# An antibody Fv against a bacterial transposase helix-turn-helix protein

The Fv covers a largely helical surface of a bacterial transposase putative helix-turn-helix domain-containing protein, where methionines and a phenylalanine lie among polar and basic side chains. All structures and outcomes here are computed, and none has been tested experimentally.

Target: MIRAKKVRLRPTEEQEKQLWQSAGTARWIFNWTLKMQEMNHRFSGKFIANNNLRKHITKMKKRPKYAWLNHVSNNIAKQAVKDACDVYKKWFDGQKSFKG

Starting Fv: VH: QVQLQQSDAELVKPGASVKISCKASGYTFTSYNIHWAKQKPEQGLEWIGYIDPKRGSTKYNEKFKGKATLTADKSSSTAYMQLNSLTSEDSAVYFCKRTSSPHWGQGTTLTVSS VL: DIQMTQSPASLSVSVGETVTITCRASENVDYSLAWYQQKQGKSPQLLVYALGLRSDGVPSRFSGSGSGTQYSLKINSLQSEDFGSYYCQHSSSRDMTFGGGTRLEIK

The two are predicted to dock like this:
């Protein structure tokens, strides 16, 4: 899970605001990725590789409805997707081991 | 690969019962629920219910309680649906489907005829 | 129980046209929705699901969209092999609910 971190940058209220906006967007991308993994498993039984989901986000960013996703750098978005995929993969692998 | 093979078409008389099978292969049978659906000619799909093959527990669409009985045999990796007190309204194609899979059984046509 | 209302019930269209089929849920289904194609005499086949994820082998002319209670399947530049029936389906961990279907016929 990605968590916002409080950064001590006294001269820049704008930097603090940008950090909180980025953390909120990164958290959304993380949760969205978990949801997409869950839905893909529910309908197809498979795991989606993180690079495929990152391509989907890149396409979404081009649409007006999702333009706010550009509040984070590409690196932060990439890491949020990877972190969520890693979390889900542990659950996915555990289900195989536990269920058979 | 995941495969669900259903039993052959059935022609039966009103009032009788029928038992349709769905044999699973390509995965661990007890790890996934099996759903059943009904489709009358030129009509939509209706969900009947599911069975958890590991526990034997079931859930039914209220419309099919008393009509359908779902069972599973772990040793043969086969799910069964029994339909009771058949009428012409039960004439349909019946499908089985595994959860967490895009695959369906091929369907079993039931014709109830006097 | 969630009700799925699908429209239209049928369409008569020509090859090359673009069609949109809609599915409305009685409550928020949070992207837990899929679209199936069914050819006469065959089992349903998964097309698209969630936020437009396509099943393997499904052409890019099929796209899904929507959120909350309203979802759509769009077929661009319809091909002759696209005629048949289409169903939306909501799936929870325990239940399945189908829309009433849309029969797509050649004009």
């Amino acid at each position: 899970m990605i968590r916002a971190k409080k950064v001590r940058l006294r001269p820049t209220e704008e930097q603090e605001k940008q950090l909180w906006q980025s953390a909120g967007t990164a958290r959304w991308i993380f949760n969205w990725t978990l949801k997409m993994q869950e839905m893909n498993h529910r309908f197809s039984g498979k795991f989606i590789a993180n690079n495929n989901l990152r391509k989907h986000i890149t396409k979404m960013k081009k649409r007006p409805k999702y333009a706010w996703l550009n509040h984070v750098s590409n690196n932060i978005a990439k890491q949020a997707v990877k972190d969520a995929c890693d979390v889900y993969k542990k659950w996915f692998d555990g289900q195989k081991s536990f269920k058979g | 690969q995941v495969q669900l093979q259903q039993s052959d078409a059935e022609l039966v008389k009103p009032g009788a019962s029928v038992k349709i099978s769905c044999k699973a292969s390509g995965y661990t049978f007890t790890s996934y629920n099996i759903h059943w659906a009904k489709q009358k000619p030129e009509q939509g799909l209706e969900w009947i219910g599911y069975i958890d093959p590991k526990r034997g527990s079931t859930k039914y669409n209220e419309k099919f309680k008393g009509k359908a009985t779902l069972t599973a045999d772990k040793s043969s990796s086969t799910a069964y649906m029994q339909l009771n007190s058949l009428t012409s309204e039960d004439s349909a194609v019946y499908f089985c489907k595994r959860t967490s899979s895009p695959h369906w059984g091929q369907g079993t046509t039931l014709t109830v005829s006097s | 129980d969630i009700q799925m209302t699908q429209s239209p019930a049928s369409l008569s269209v020509s090859v090359g046209e673009t069609v949109t089929i809609t599915c409305r849920a009685s409550e928020n289904v949070d992207y837990s929705l899929a679209w199936y194609q069914q050819k006469q005499g065959k089992s349903p086949q998964l097309l698209v699901y969630a936020l437009g994820l396509r099943s393997d082998g499904v052409p890019s002319r099929f796209s899904g969209s929507g959120s909350g209670t309203q979802y759509s399947l769009k077929i661009n530049s319809l091909q002759s092999e696209d005629f048949g029936s289409y169903y939306c389906q909501h799936s929870s961990s325990r239940d399945m609910t189908f829309g009433g279907g849309t029969r797509l016929e050649i004009k």

Numbering is sequential along each chain. Binder residues are prefixed VH or VL, and unprefixed residues belong to the target. Each mutant derives from, and is compared with, the best design so far, called the reference.

## The helical face from Lys35 to Ser44

The first mutant combines VH S101V with VL S32I. VH Ser101 grazes Arg42 through Gly45, while VL Ser32 contacts Met39 and hydrogen-bonds to Arg42. With these mutations, the complex is predicted to be less stable. No reliable pose emerges, but isoleucine's lack of a hydroxyl for Arg42 may contribute.

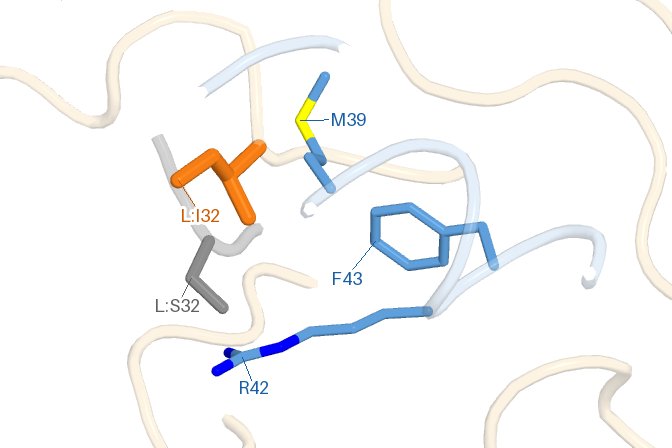
VL S32I beside Met39, Arg42 and Phe43, with the old side chain gray, the new orange and target residues blue. These views use one predicted model apiece and draw its polar contacts as dashes; the text follows the consensus of the predictions, so the two can differ.

VH P102W accompanies VL D30W, Y31K and S32W. The original residues respectively contact Ser44, pair with Lys35, graze Met39 and Tyr66, and engage Met39 and Arg42. Their replacement greatly reduces predicted binding. The pose is uncertain; three bulky tryptophans and a forfeited salt bridge are plausible causes.

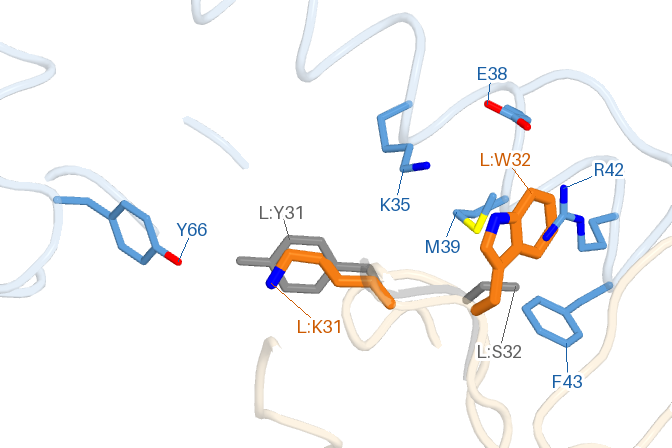
VL S32W and Y31K, overlaid on the earlier pose, near Lys35, Met39, Arg42 and Tyr66.

VH S100L and VL S91N replace two serines, the former skimming His41 and Arg42, the latter touching Phe43 and bonding through its backbone to Arg42. Relative to the reference, this mutant is expected to bind worse. Without a dependable pose, contacts cannot explain why.

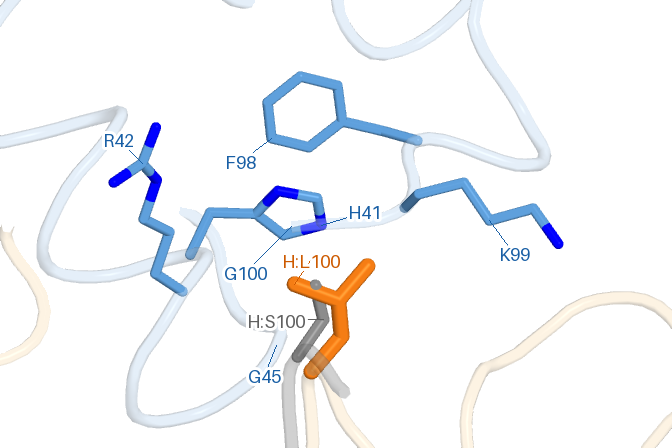
VH S100L near His41, Arg42 and Gly45.

VL A50K alters an alanine resting against Met36 and Met39. As a result, much predicted affinity is lost. The binder cannot be placed confidently, but a long, charged side chain probably suits this close, nonpolar contact poorly.

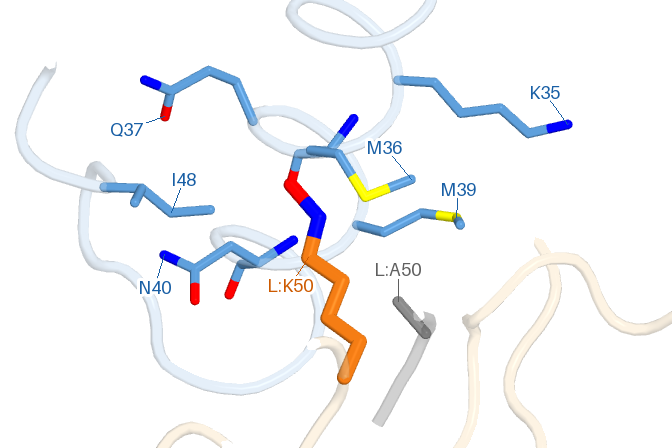
VL A50K near Lys35, Met36, Met39 and Asn40.

VL A50M changes the same alanine, alongside VH T28Q and VL Q89W and S93Q. VH Thr28 has no persistent contact, while VL Gln89 brushes Phe43 and VL Ser93 brushes Arg42. Assuming the binder acquires all four, the modelled complex is far less stable. Its geometry is unresolved. Crowding at VL position 50 would fit both lysine and methionine, although the other mutations may contribute.

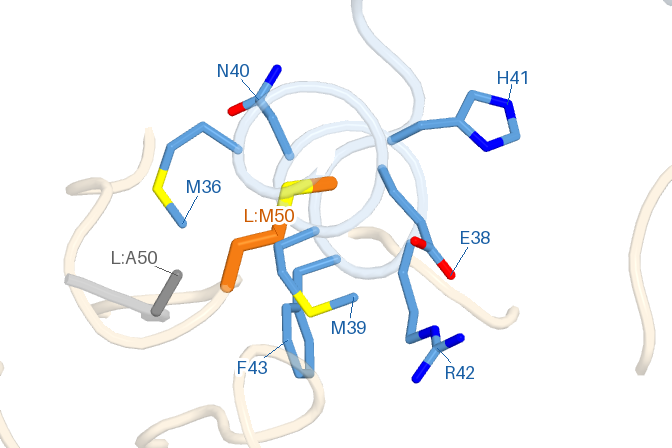
VL A50M, overlaid on the earlier pose, near Met36, Met39 and Asn40.

VL Y49W enlarges a framework tyrosine that hydrogen-bonds to Asn40 and lies against Asn40 and Phe43. Its effect is to reduce predicted binding. Tryptophan preserves those contacts, and VL Leu51 gains His56, but VL Ala50 loses Met36. The larger ring may displace the adjoining loop.

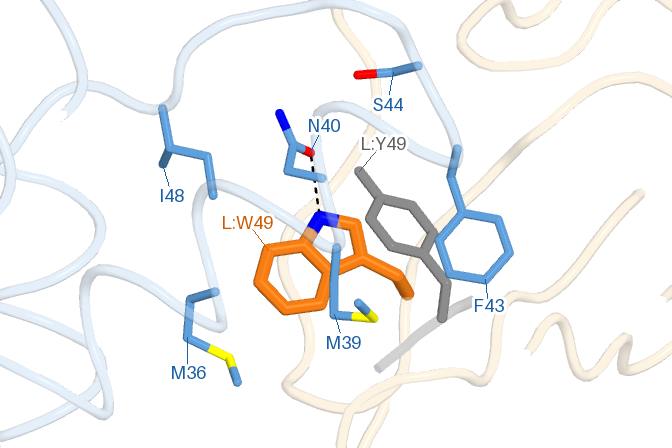
VL Y49W beside Met36, Asn40 and Phe43.

## CDR-H3 and the light-chain contacts around it

VH S101N joins VL D30G, L33P and S91I. VH Ser101 and VL Leu33 only graze the Phe43 region, whereas VL Asp30 pairs with Lys35 and VL Ser91 engages Arg42 and Phe43. Against the reference, predicted binding is far worse. No trustworthy pose results; removing the charge and introducing glycine and proline may disrupt CDR-L1.

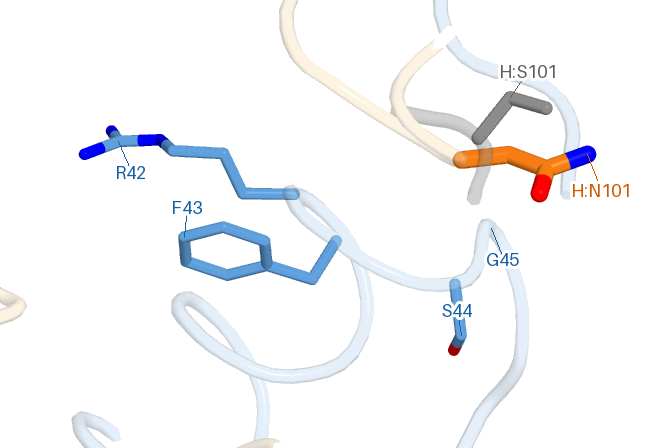
VH S101N near Arg42, Phe43, Ser44 and Gly45.

VH S100H and VL Y49M replace the serine skimming His41 and Arg42 and the tyrosine on Asn40 and Phe43. As a result, predicted affinity is gained, and this mutant becomes the reference. VH His100 nestles against His41, Arg42 and Phe92, with a backbone-to-backbone hydrogen bond to Arg42. VL Met49 gives up the Asn40 hydrogen bond but covers Asn40, Phe43 and Ser44, while the VL Ala50 backbone bonds to Asn40. Fuller packing probably helps, though neither mutation can be credited alone.

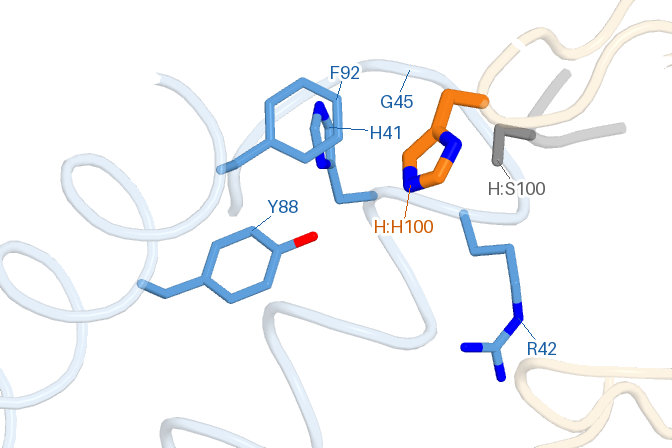
VH S100H with His41, Arg42 and Phe92.

VH H100N replaces that histidine, together with VL L51Q, L53V and S93A. VL Leu51 contacts Trp32, Met36 and His56, VL Leu53 contacts Ile48, and VL Ser93 brushes Arg42. With these mutations, the complex is predicted to be about as stable as before, and the reference stands. VH Asn100 hydrogen-bonds to His41 and Gly100, and VH Asp52 pairs with Lys99, but VL Gln51 retains only Met36. Gains and losses may cancel.

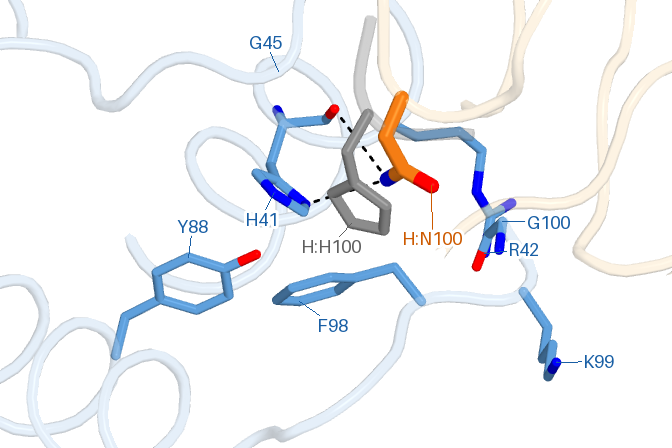
VH H100N near His41, Arg42 and Gly100.

VH H100Q with VL L51Q again changes the histidine on His41, Arg42 and Phe92 and the leucine on Trp32, Met36 and His56. What this pair does is reduce computed binding. The pose shifts, and both glutamines form hydrogen bonds, but VH Gln100 lacks the backbone bond to Arg42. Diminished packing against Ser44 and repulsion between VL Arg54 and Lys59 may add to the cost.

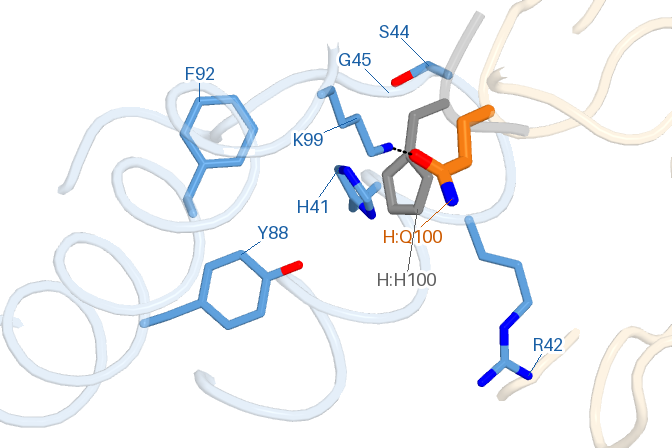
VH H100Q near His41, Arg42 and Lys99.

## The light-chain rim

VL D30E lengthens the acid paired with Lys35. Relative to the reference, it is predicted to bind about equally and is not retained. Glutamate keeps the salt bridge, suggesting that charge matters more here than length.

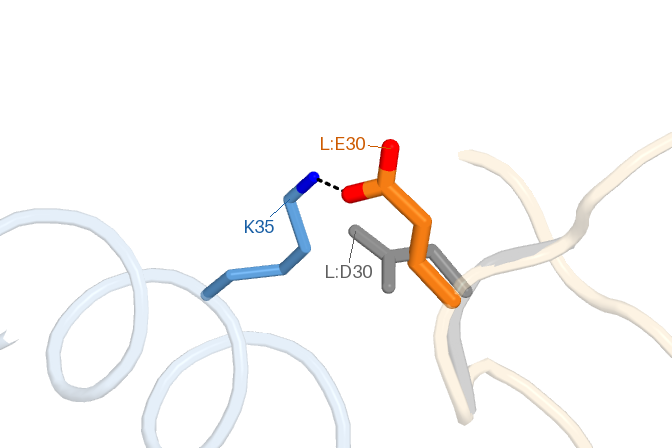
VL D30E beside Lys35.

VH R55S is combined with VL L51D, S92A and S93A. VH Arg55 has no lasting contact, and VL Leu51 lies against Trp32, Met36 and His56. VL Ser92 bonds through its backbone to Arg42, which VL Ser93 grazes. Predicted affinity rises as a result, and all four carry forward. In a shifted pose, VL Asp51 forms a salt bridge with Arg63 and hydrogen bonds with Tyr66 and, through its backbone, His56. CDR-H1 gains Phe98 and Lys99, while the other new residues make no steady contact. Charge complementarity is a plausible explanation, but the aspartate is not tested alone.

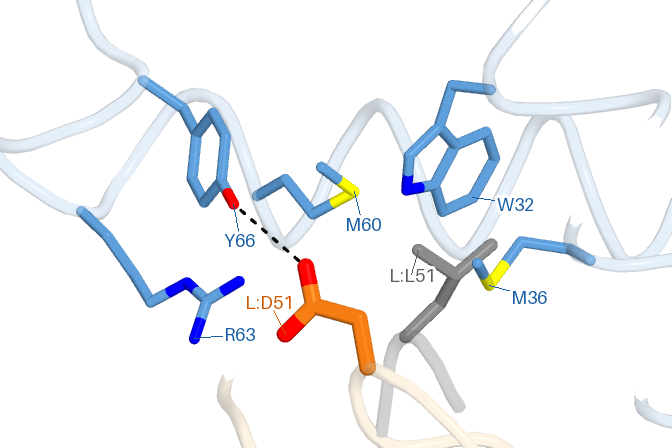
VL L51D near Met36, Arg63 and Tyr66, with the old binder overlaid on the new pose.

VL A93S restores serine where alanine makes no persistent contact. Assuming this reversion, the complex is expected to be less stable. The serine merely brushes Arg42, and contacts elsewhere are both gained and lost. Alanine is thus favored in this background, for reasons the contacts leave unclear.

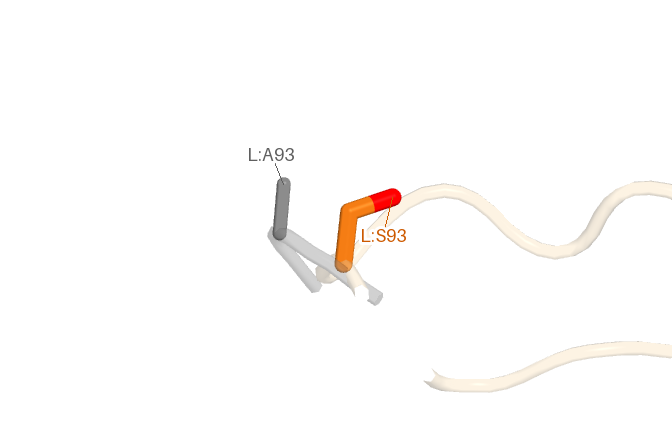
VL A93S, with no target residue close enough to draw.

VL Y31W enlarges a ring lying against Lys35 and Met36. Its effect is to boost predicted binding, making this mutant the reference. VL Trp31 contacts Trp32 and Met36, while VL Asp51 trades Met36 for closer engagement of His56. The broader indole probably suits this aromatic and methionine surface.

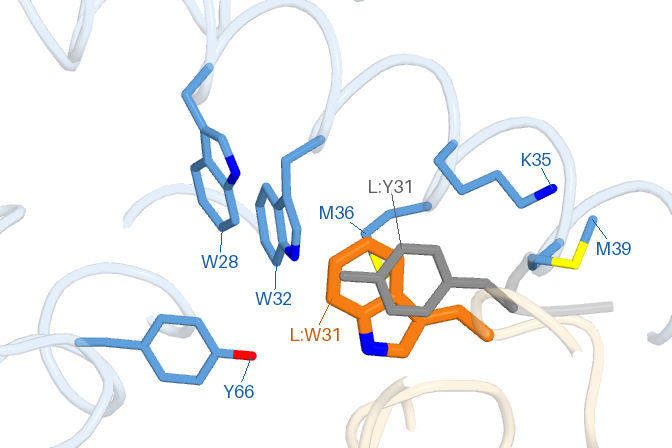
VL Y31W among Trp32, Lys35 and Met36.

VH H100S and VL W31Y, M49Y and D51L restore starting residues. In the reference, VH His100 contacts His41, Arg42 and Phe98; VL Trp31 contacts Trp32 and Met36; VL Met49 covers Asn40, Phe43 and Ser44; and VL Asp51 engages His56 and Arg63. By comparison, the mutant is predicted to bind far worse. VH Ser100 keeps His41 and the Arg42 backbone bond, but VL Tyr31 loses Trp32, VL Tyr49 loses Ser44 and VL Leu51 disengages. These lost contacts appear to matter collectively.

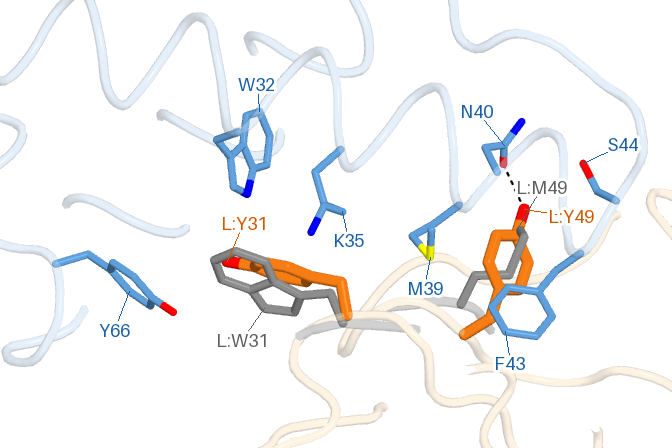
VL W31Y and M49Y near Trp32, Asn40, Phe43 and Ser44.

## The interface as a whole

The best design carries VH R55S and S100H with VL Y31W, Y49M, L51D, S92A and S93A. It has a confidently modelled interface and is predicted to bind far better than the starting Fv.

Final Fv: VH: QVQLQQSDAELVKPGASVKISCKASGYTFTSYNIHWAKQKPEQGLEWIGYIDPKSGSTKYNEKFKGKATLTADKSSSTAYMQLNSLTSEDSAVYFCKRTHSPHWGQGTTLTVSS VL: DIQMTQSPASLSVSVGETVTITCRASENVDWSLAWYQQKQGKSPQLLVMADGLRSDGVPSRFSGSGSGTQYSLKINSLQSEDFGSYYCQHSAARDMTFGGGTRLEIK

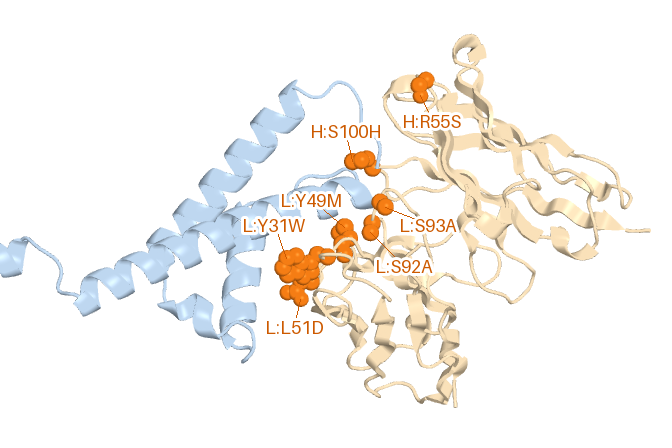
The final complex, with the target pale blue, the binder pale orange and side chains differing from the start as orange spheres.

The predictions favor close packing along the target helix: tryptophan at VL 31 against Trp32 and Met36, a small residue at VL 50 against Met36 and Met39, and VL Ala34, VL Leu46 and VL Ser91 around Phe43. Flexible methionine at VL 49 and histidine at VH 100 are favored as a pair. At the edges, either acid at VL 30 serves Lys35, aspartate at VL 51 meets His56 and Arg63, and the heavy-chain loops hold Phe98 through Gly100. Alanine is preferred to serine at VL 93.

The predictions disfavor long side chains at VL 50 and tryptophan at VL 49. Enlarging VL Ser32, VL Ser91 or VH Ser101, or removing the acid at VL 30, also appears unfavorable, although that evidence comes only from combined mutations.